The target is an Hpt domain protein from Anatilimnocola.

Target sequence: MATIFDYAGSLRRMGNDRGLFQDMILLLREDAPEYLKVIHQSYHAQDYPSLKRAAHTLKGLVLNFGGTRATLAAVALESLANTAEKEPAEKTNIPAAIEELVAAVAELQAALAEHCDEGSSAAPSLPQGSHKSEANKS

Starting minibinder: QDFDDEGYLRFLLRLEARFLERVEEELAEVGEGDEEAIAKIKRRREEVAKLLLEQFEEHLAESQ

Backbone model:
């Protein structure tokens, strides 16, 4: 299975500061819904410059984690918004690109939540040797 | 144009603010007598500030 995000790489980008990395996860959890809301509102208003800006910002946020799917979805949406600004007929692909970005961000957030456990901060993820019964209780 | 980057700048500033709060707490916990621990915390503060500035500069370069 492809990696949803690059844990070791993104921690390294944060100077291997676990507190900073966890703060980044929490801030993304707070901010990503707001940018997605702006994206939906901008598309509904046919405000492609605002759509492009929001997609660009979300791209930067998810890139910090090495979230390839979310990054590619944001890049695609940004490109479509830029094209729709110049060629309004190209807007027919935007709804599908928004749906993909929403799904990719949701997937990323779910994966990041496993590394931001408020109950245990010392060793939040040891993905091996675990009993499977924990996995079925989401 | 400048408004295109405002959202990302706000995110990085909030991240920096949370980091600086942790630095203040760590300095308070260490106390004034442990000069080596204080110096390490201050160096980490400077390193993180440089990292966040670099990430913002990369964002600006991509927005051009």
């Amino acid at each position: 299975m492809a990696t949803i995000f690059d844990y070791a790489g993104s921690l390294r980008r944060m100077g291997n500061d676990r507190g900073l990395f966890q703060d980044m996860i929490l801030l993304l959890r707070e901010d990503a819904p707001e940018y997605l809301k702006v994206i939906h509102q901008s598309y509904h208003a046919q405000d492609y410059p605002s759509l492009k800006r929001a997609a660009h910002t979300l791209k930067g946020l998810v890139l910090n984690f090495g979230g390839t799917r979310a990054t590619l979805a944001a890049v695609a949406l940004e490109s479509l918004a830029n094209t729709a600004e110049k060629e309004p007929a190209e807007k027919t692909n935007i709804p599908a690109a928004i749906e993909e970005l929403v799904a990719a961000v949701a997937e990323l957030q779910a994966a990041l939540a496993e590394h931001c456990d408020e109950g245990s901060s010392a060793a939040p993820s040891l993905p091996q040797g675990s009993h499977k019964s924990e996995a079925n209780k989401s | 144009q400048d408004f295109d980057d405002e959202g990302y700048l706000r995110f990085l500033l909030r991240l920096e603010a949370r980091f600086l709060e942790r630095v203040e707490e760590e300095l308070a916990e260490v106390g004034e007598g442990d000069e080596e621990a204080i110096a390490k915390i201050k160096r980490r503060r400077e390193e993180v500030a440089k990292l966040l500035l670099e990430q913002f500069e990369e964002h600006l370069a991509e927005s051009q």

Nothing here is measured in a lab: the structures and the effect of every edit are computed predictions.

## Variant 1: E62S

The E62S variant is predicted to keep the binding strength of the starting design. Glu62, on the binder's second helix, only grazes target Lys59 and Leu63, and serine makes no lasting contact, so there seems little to lose. The start remains the working design.

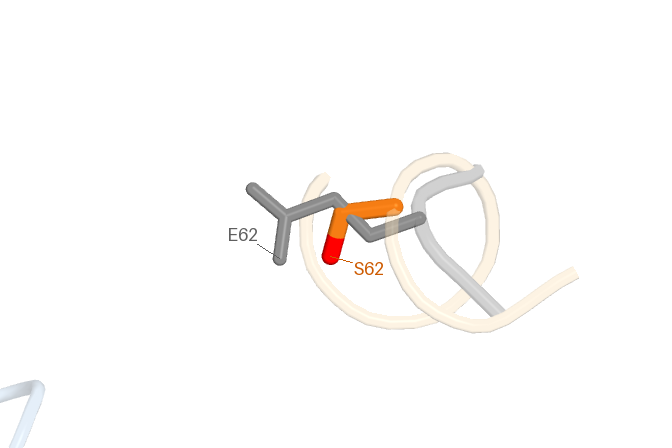
E62S, with the old binder laid onto the new pose, the old side chain gray and the new one orange; target residues, blue in close-ups, are too distant to appear. The close-ups each come from a single predicted structure, whose polar contacts are dashed; only those that persist from model to model count as bonds in the text.

## Variant 2: E62D

E62D leaves the binder's modelled hold on the target as it was. Aspartate keeps the negative charge on a shorter side chain and loses the glancing contact with target Lys59 and Leu63, which apparently contributes little. The edit is not kept.

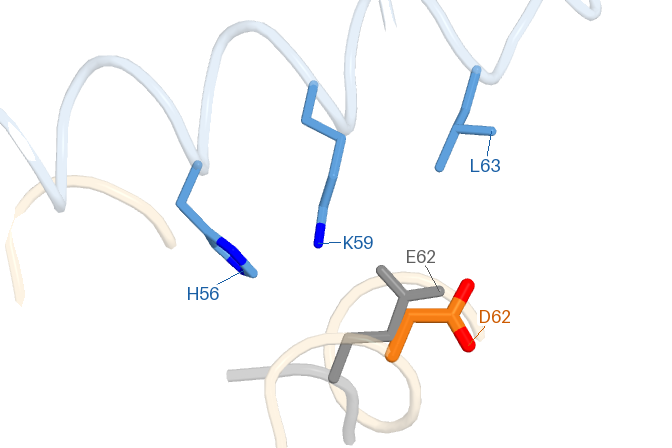
E62D beside target His56, Lys59 and Leu63.

## Variant 3: R18K and R22V

Under R18K and R22V, predicted binding is worse. On the binder's first helix, Arg18 lies against target Asp23 and Leu27 and forms a salt bridge with Glu30, while binder Arg22 pairs with target Asp23. The variant cannot be placed reliably on the target. Valine removes a charge and lysine has less reach than arginine, so either could weaken the match to this acidic patch. Both edits are dropped.

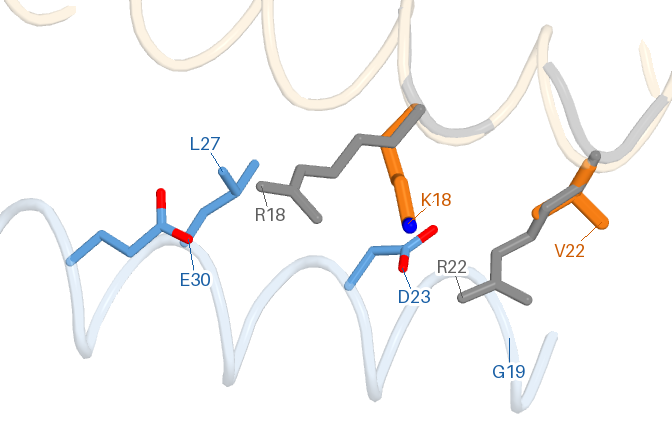
R18K and R22V laid onto the earlier pose, near target Asp23, Leu27 and Glu30.

## Variant 4: V48I

With V48I introduced, the computed affinity rises. This second-helix position rests against target Leu20 before and after the edit. Isoleucine keeps valine's branched, nonpolar character and adds a carbon, which probably fills the space better. The gain comes even though binder Arg18 loses its salt bridge to target Glu30. V48I enters the working design.

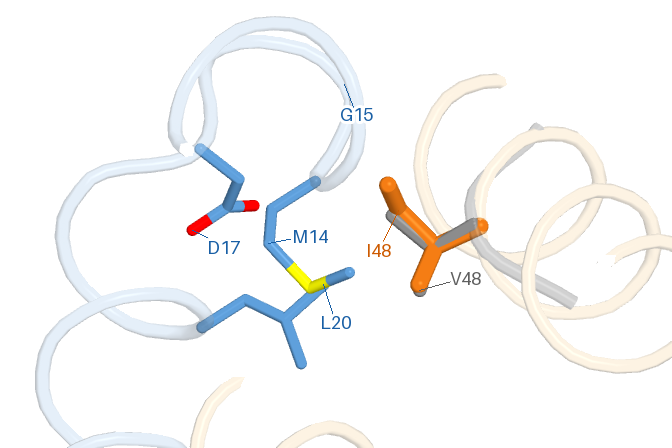
V48I among target Met14, Gly15, Asp17 and Leu20, with the old binder laid onto the new pose.

## Variant 5: K40R

After K40R, the binder is expected to match the working design in affinity. Neither residue at this second-helix position stays in contact with the target, and the charge is conserved. Elsewhere, binder Arg18 regains its bridge to target Glu30, while binder Asp4 loses contact with target Arg53. Lys40 stays.

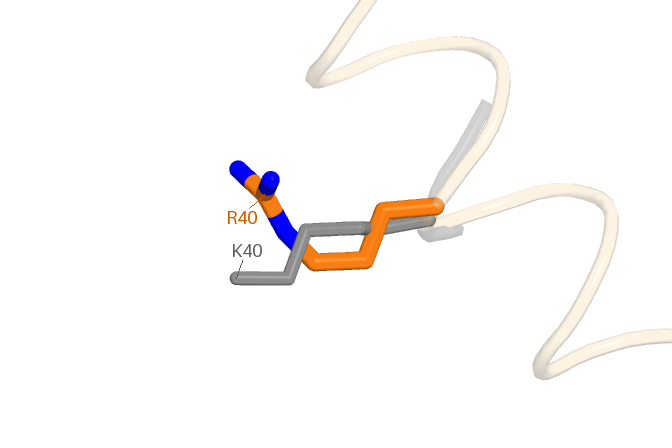
K40R, with no target residue near enough to draw.

## Variant 6: F3R and R44H

The modelled interaction of the variant with F3R and R44H gains strength over the working design. Near the start of the first helix, Phe3 has no stable contact, whereas Arg3 lies against target Arg53. On the second helix, Arg44's salt bridge to Asp17, in a target loop, gives way to a hydrogen bond and close contact from His44. Binder Arg18 also switches its salt bridge from target Asp23 to Glu30.

The compact histidine may suit the loop, or replacing an unengaged phenylalanine may help, but this variant cannot separate the effects. Both edits are carried forward.

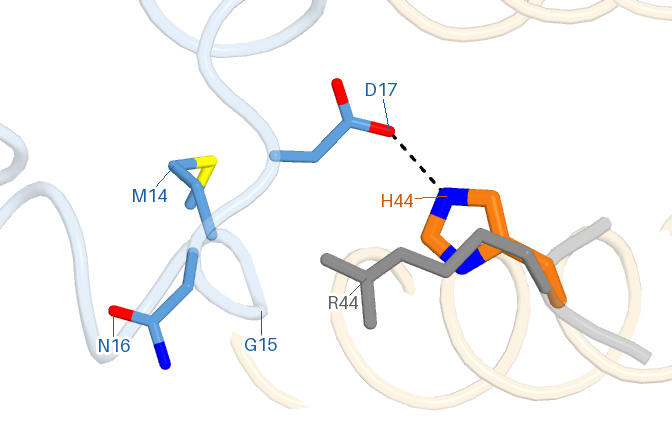
R44H beside target Met14, Gly15, Asn16 and Asp17.

## Variant 7: Q55M

Q55M tightens the predicted hold relative to the working design. Both residues at this second-helix position lean on target Met14. The likely benefit is chemical: a flexible nonpolar side chain suits a methionine neighbour better than a polar amide, which is costly to shield from water. Met55 joins the working design.

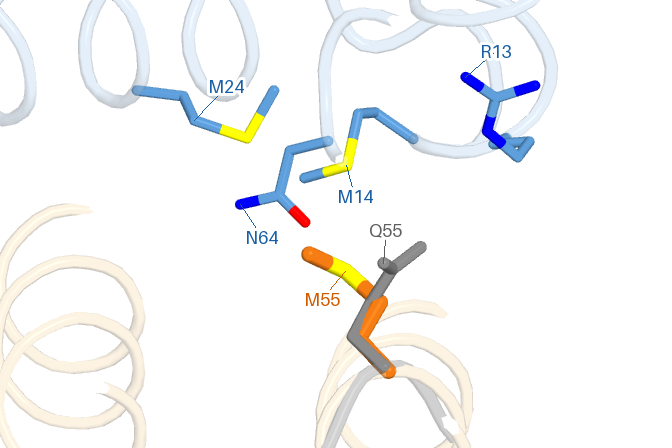
Q55M with target Arg13, Met14, Met24 and Asn64.

## Variant 8: L51E and E62S

Under L51E and E62S, computed binding is better. Binder Leu51 touches target Met14, whereas Glu51 lies along target Arg13 and forms a salt bridge with it. Binder Ser62 now hydrogen bonds to target Lys59, partly through backbone. The second helix also gains contacts from His44, Ile48 and Met55 to target Gly15, Met14 and Arg13, respectively, although binder Ser63 loses its hydrogen bond to target His56.

E62S alone makes no difference in the starting design, which points toward the new charge pair. However, serine makes bonds here that it lacks there, so the credit remains uncertain. Both edits are kept.

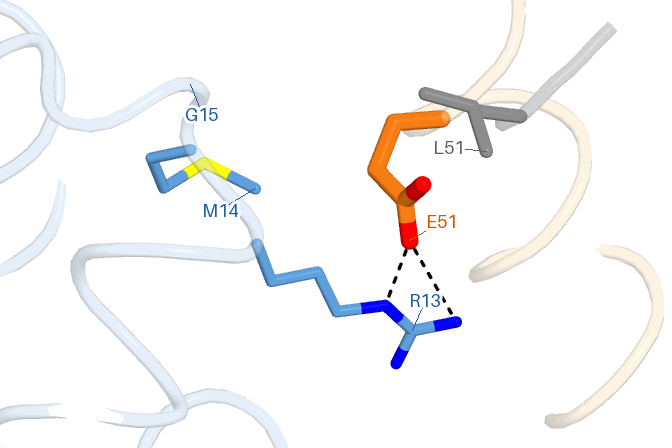
L51E next to target Arg13, Met14 and Gly15.

## Variant 9: R3S

With R3S introduced, predicted affinity holds steady. Binder Arg3 puts a positive charge close to target Arg53, which serine only brushes. Any relief from repulsion may be offset elsewhere, as binder Arg18 loses its bridge to target Glu30 and binder His44 its contact with target Gly15. Arginine seems dispensable at position 3, but the working design retains it.

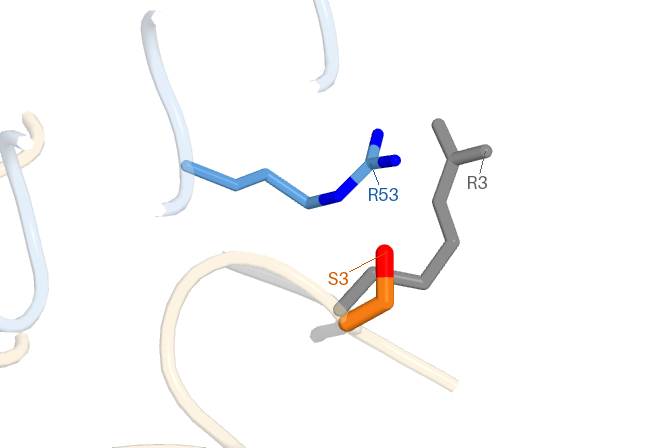
R3S beside target Arg53.

## Variant 10: R18N

After R18N, the binder shows a large predicted loss of affinity. In the working design, Arg18 lies across target Asp23 and Leu27 and bridges to both Asp23 and Glu30. Asparagine is short and neutral, so it presumably cannot span those acids or cover the leucine. No dependable bound arrangement emerges, and Arg18 stays.

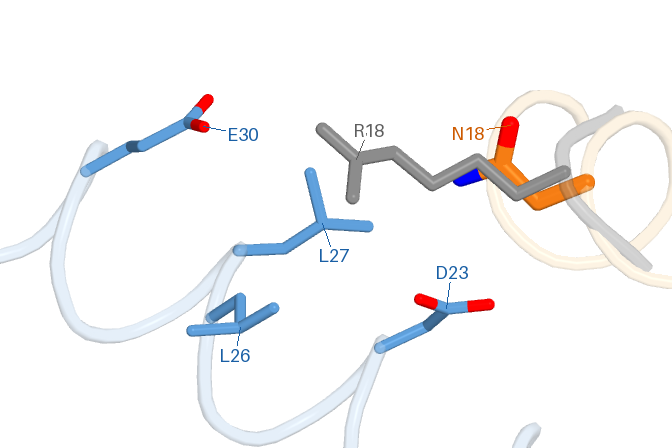
R18N laid onto the earlier pose, with target Asp23, Leu26, Leu27 and Glu30.

## Variant 11: D4E and F11Y

The computed interaction of the variant with D4E and F11Y loses a great deal of strength. On the first helix, Asp4 pairs with target Lys52 and touches Arg53, while binder Phe11 nestles among target Met24, Leu27 and Leu61. Burying a tyrosine hydroxyl in that nonpolar patch is a plausible cost, but the longer glutamate could also disturb the charge pair. The variant's placement is too uncertain to tell, and neither edit is kept.

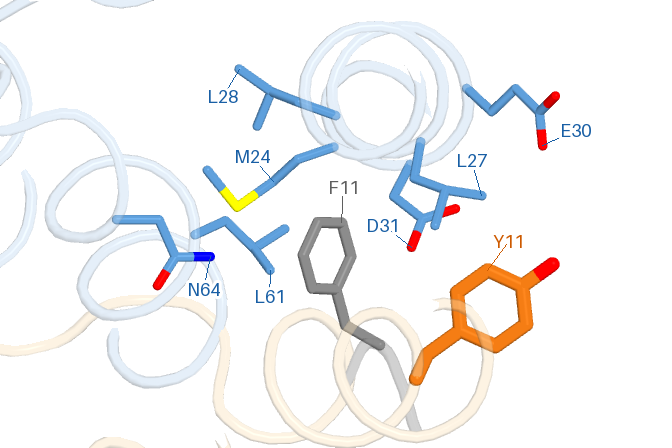
F11Y laid onto the earlier pose, with target residues including Met24, Leu27, Leu28 and Leu61.

## Variant 12: R14H

R14H leaves the modelled hold far looser than in the working design. Binder Arg14, one helical turn from Arg18, rests on target Leu27 and forms salt bridges with Glu30 and Asp31. Histidine is shorter and mostly neutral, so it probably cannot sustain those pairings. The variant has no trustworthy docked position and is set aside.

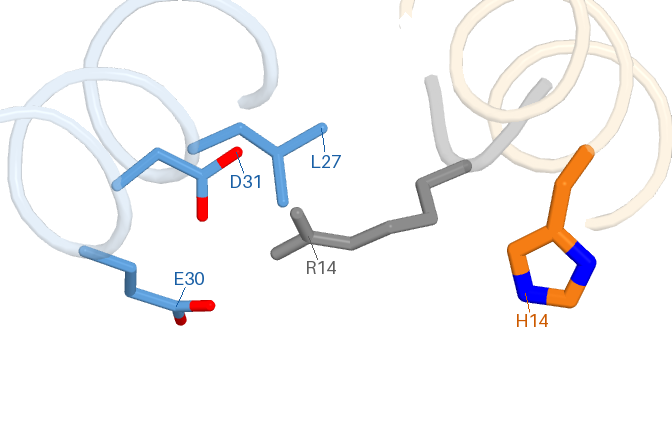
R14H laid onto the earlier pose, facing target Leu27, Glu30 and Asp31.

## Variant 13: L15M and R18G

Under L15M and R18G, predicted binding is much worse. Binder Leu15 fits against target Leu20, Asp23, Met24 and Leu27, beside the salt bridges of binder Arg18. Glycine removes the bridging side chain and tends to destabilize helices. Given R18N, that could explain the loss by itself, and with no reliable complex to inspect, methionine's effect is unknown. Both edits are dropped.

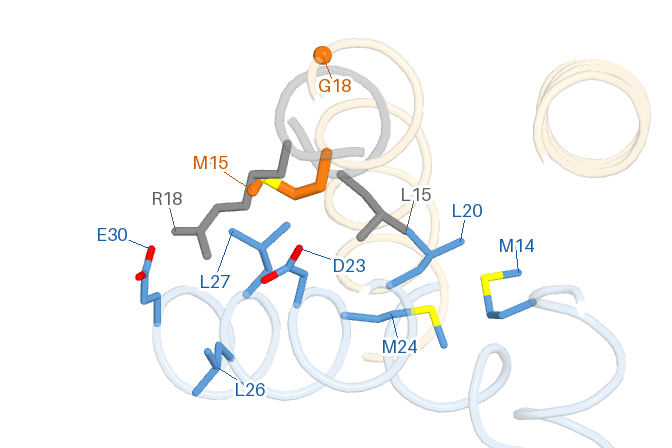
L15M and R18G laid onto the earlier pose, near target Leu20, Asp23, Met24, Leu27 and Glu30.

## Variant 14: R18E

With R18E introduced, expected affinity falls sharply. The edit puts a negative charge where arginine pairs with target Asp23 and Glu30, and the binder finds no well-defined position. Repulsion is likely, but neutral asparagine also fares badly, so losing arginine's charge and reach may be enough. The working design is unchanged.

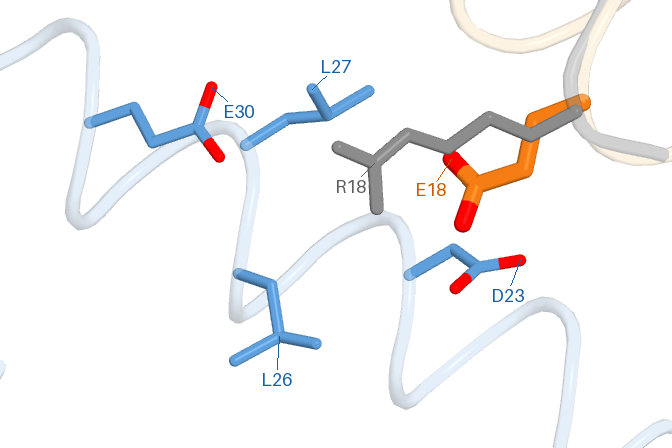
R18E laid onto the earlier pose, beside target Asp23, Leu26, Leu27 and Glu30.

## Variant 15: M55I

After M55I, the binder is predicted to suffer a large loss of affinity. Binder Met55 sits snugly against target Arg13, Met14 and Asn64, which isoleucine hardly reaches. Binder Glu51 also loses its salt bridge to target Arg13, and binder His44 and Ile48 lose touch with target Gly15 and Met14, respectively.

New links from binder Arg22 to target Asp17 and from binder Ser63 to target His56 do not compensate. A shorter side chain branched near the backbone seems a poor fit, so Met55 stays.

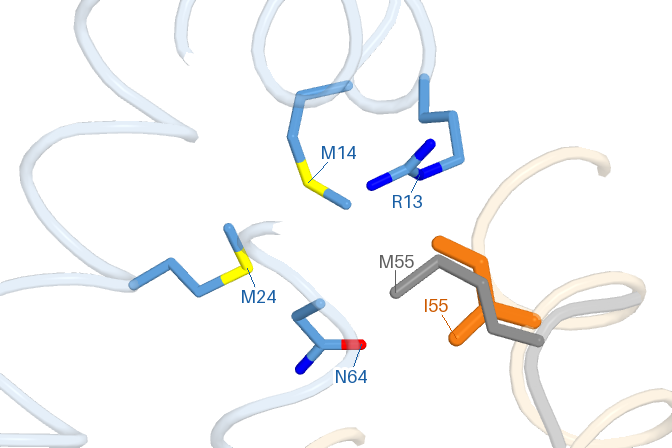
M55I with target Arg13, Met14, Met24 and Asn64.

## Variant 16: D2L and E26A

The modelled interaction of the variant with D2L and E26A is far weaker than that of the working design. Neither Asp2 nor Glu26, both on the binder's first helix, has a persistent target contact, yet the variant cannot be docked with any certainty. The contacts do not explain this result. Neither edit is kept.

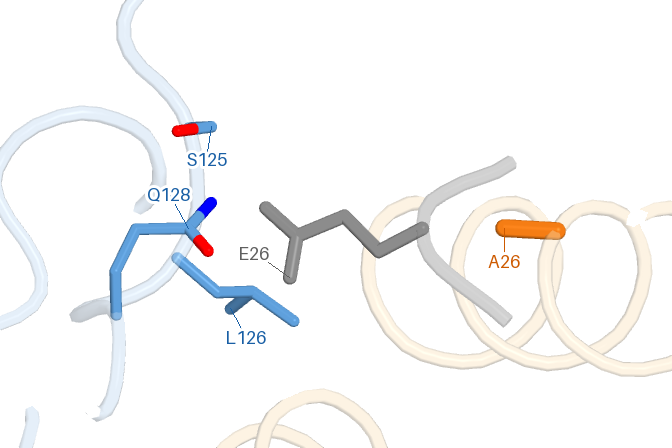
E26A laid onto the earlier pose, with target Ser125, Leu126 and Gln128.

## Variant 17: R3E and M55F

Under R3E and M55F, computed binding is far worse. Binder Glu3 removes the like-charge pairing with target Arg53 but scarcely meets it. Binder Phe55 keeps contact with target Arg13 and Met14 but loses Asn64. Binder Glu51 loses its bridge to target Arg13, and binder Ser62 a hydrogen bond to target Lys59. In exchange, binder Asp4 meets target His56 and binder Arg22 pairs with target Asp17.

Since position 3 tolerates serine and M55I breaks the same Glu51 bridge, the rigid ring is the likelier cause, though it is not tested alone. Both edits are dropped.

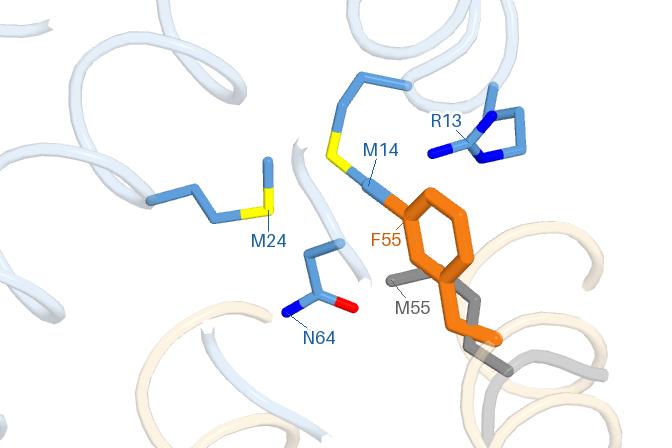
M55F with target Arg13, Met14, Met24 and Asn64.

## The final design

The best design is variant 8, which carries F3R, R44H, V48I, L51E, Q55M and E62S and is predicted to bind far better than the start.

Final sequence: QDRDDEGYLRFLLRLEARFLERVEEELAEVGEGDEEAIAKIKRHREEIAKELLEMFEEHLASSQ

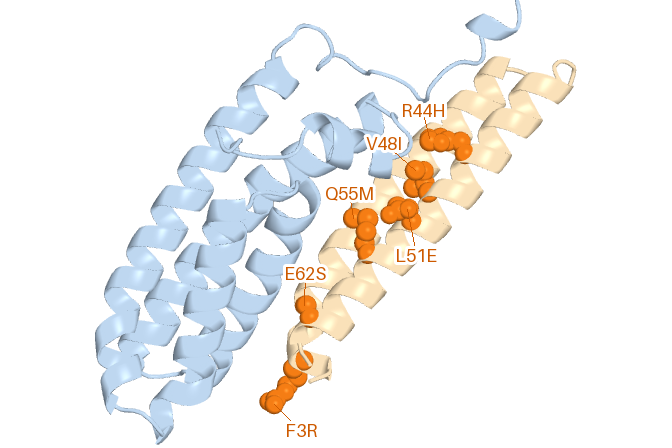
The final complex, with the target pale blue, the binder pale orange and side chains that differ from the start as orange spheres.

On the binder's first helix, the predictions favor a nonpolar centre edged by long, positive side chains. Phe11 and Leu15 cover the patch formed by target Leu20, Met24, Leu27 and Leu61, while binder Tyr8, never edited, hydrogen bonds to target Asn64. Binder Arg14, Arg18 and Arg22 meet the acidic strip of target Asp23, Glu30 and Asp31.

On the second helix, they favor isoleucine at 48, against target Met14 and Leu20, and flexible methionine at 55, against target Arg13, Met14 and Asn64. Around these, binder His44, Glu51 and Ser62 supply polar partners for target Asp17, Arg13 and Lys59, respectively, though each enters the design as part of a paired edit.

The predictions argue against shortening or neutralizing binder Arg14 and Arg18, reversing the charge at 18, or putting isoleucine at 55. Less certainly, they disfavor a ring at 55, a hydroxyl on Phe11, and replacing Asp2 and Glu26 together. Serine at 3 and arginine at 40 are tolerated but bring no predicted gain.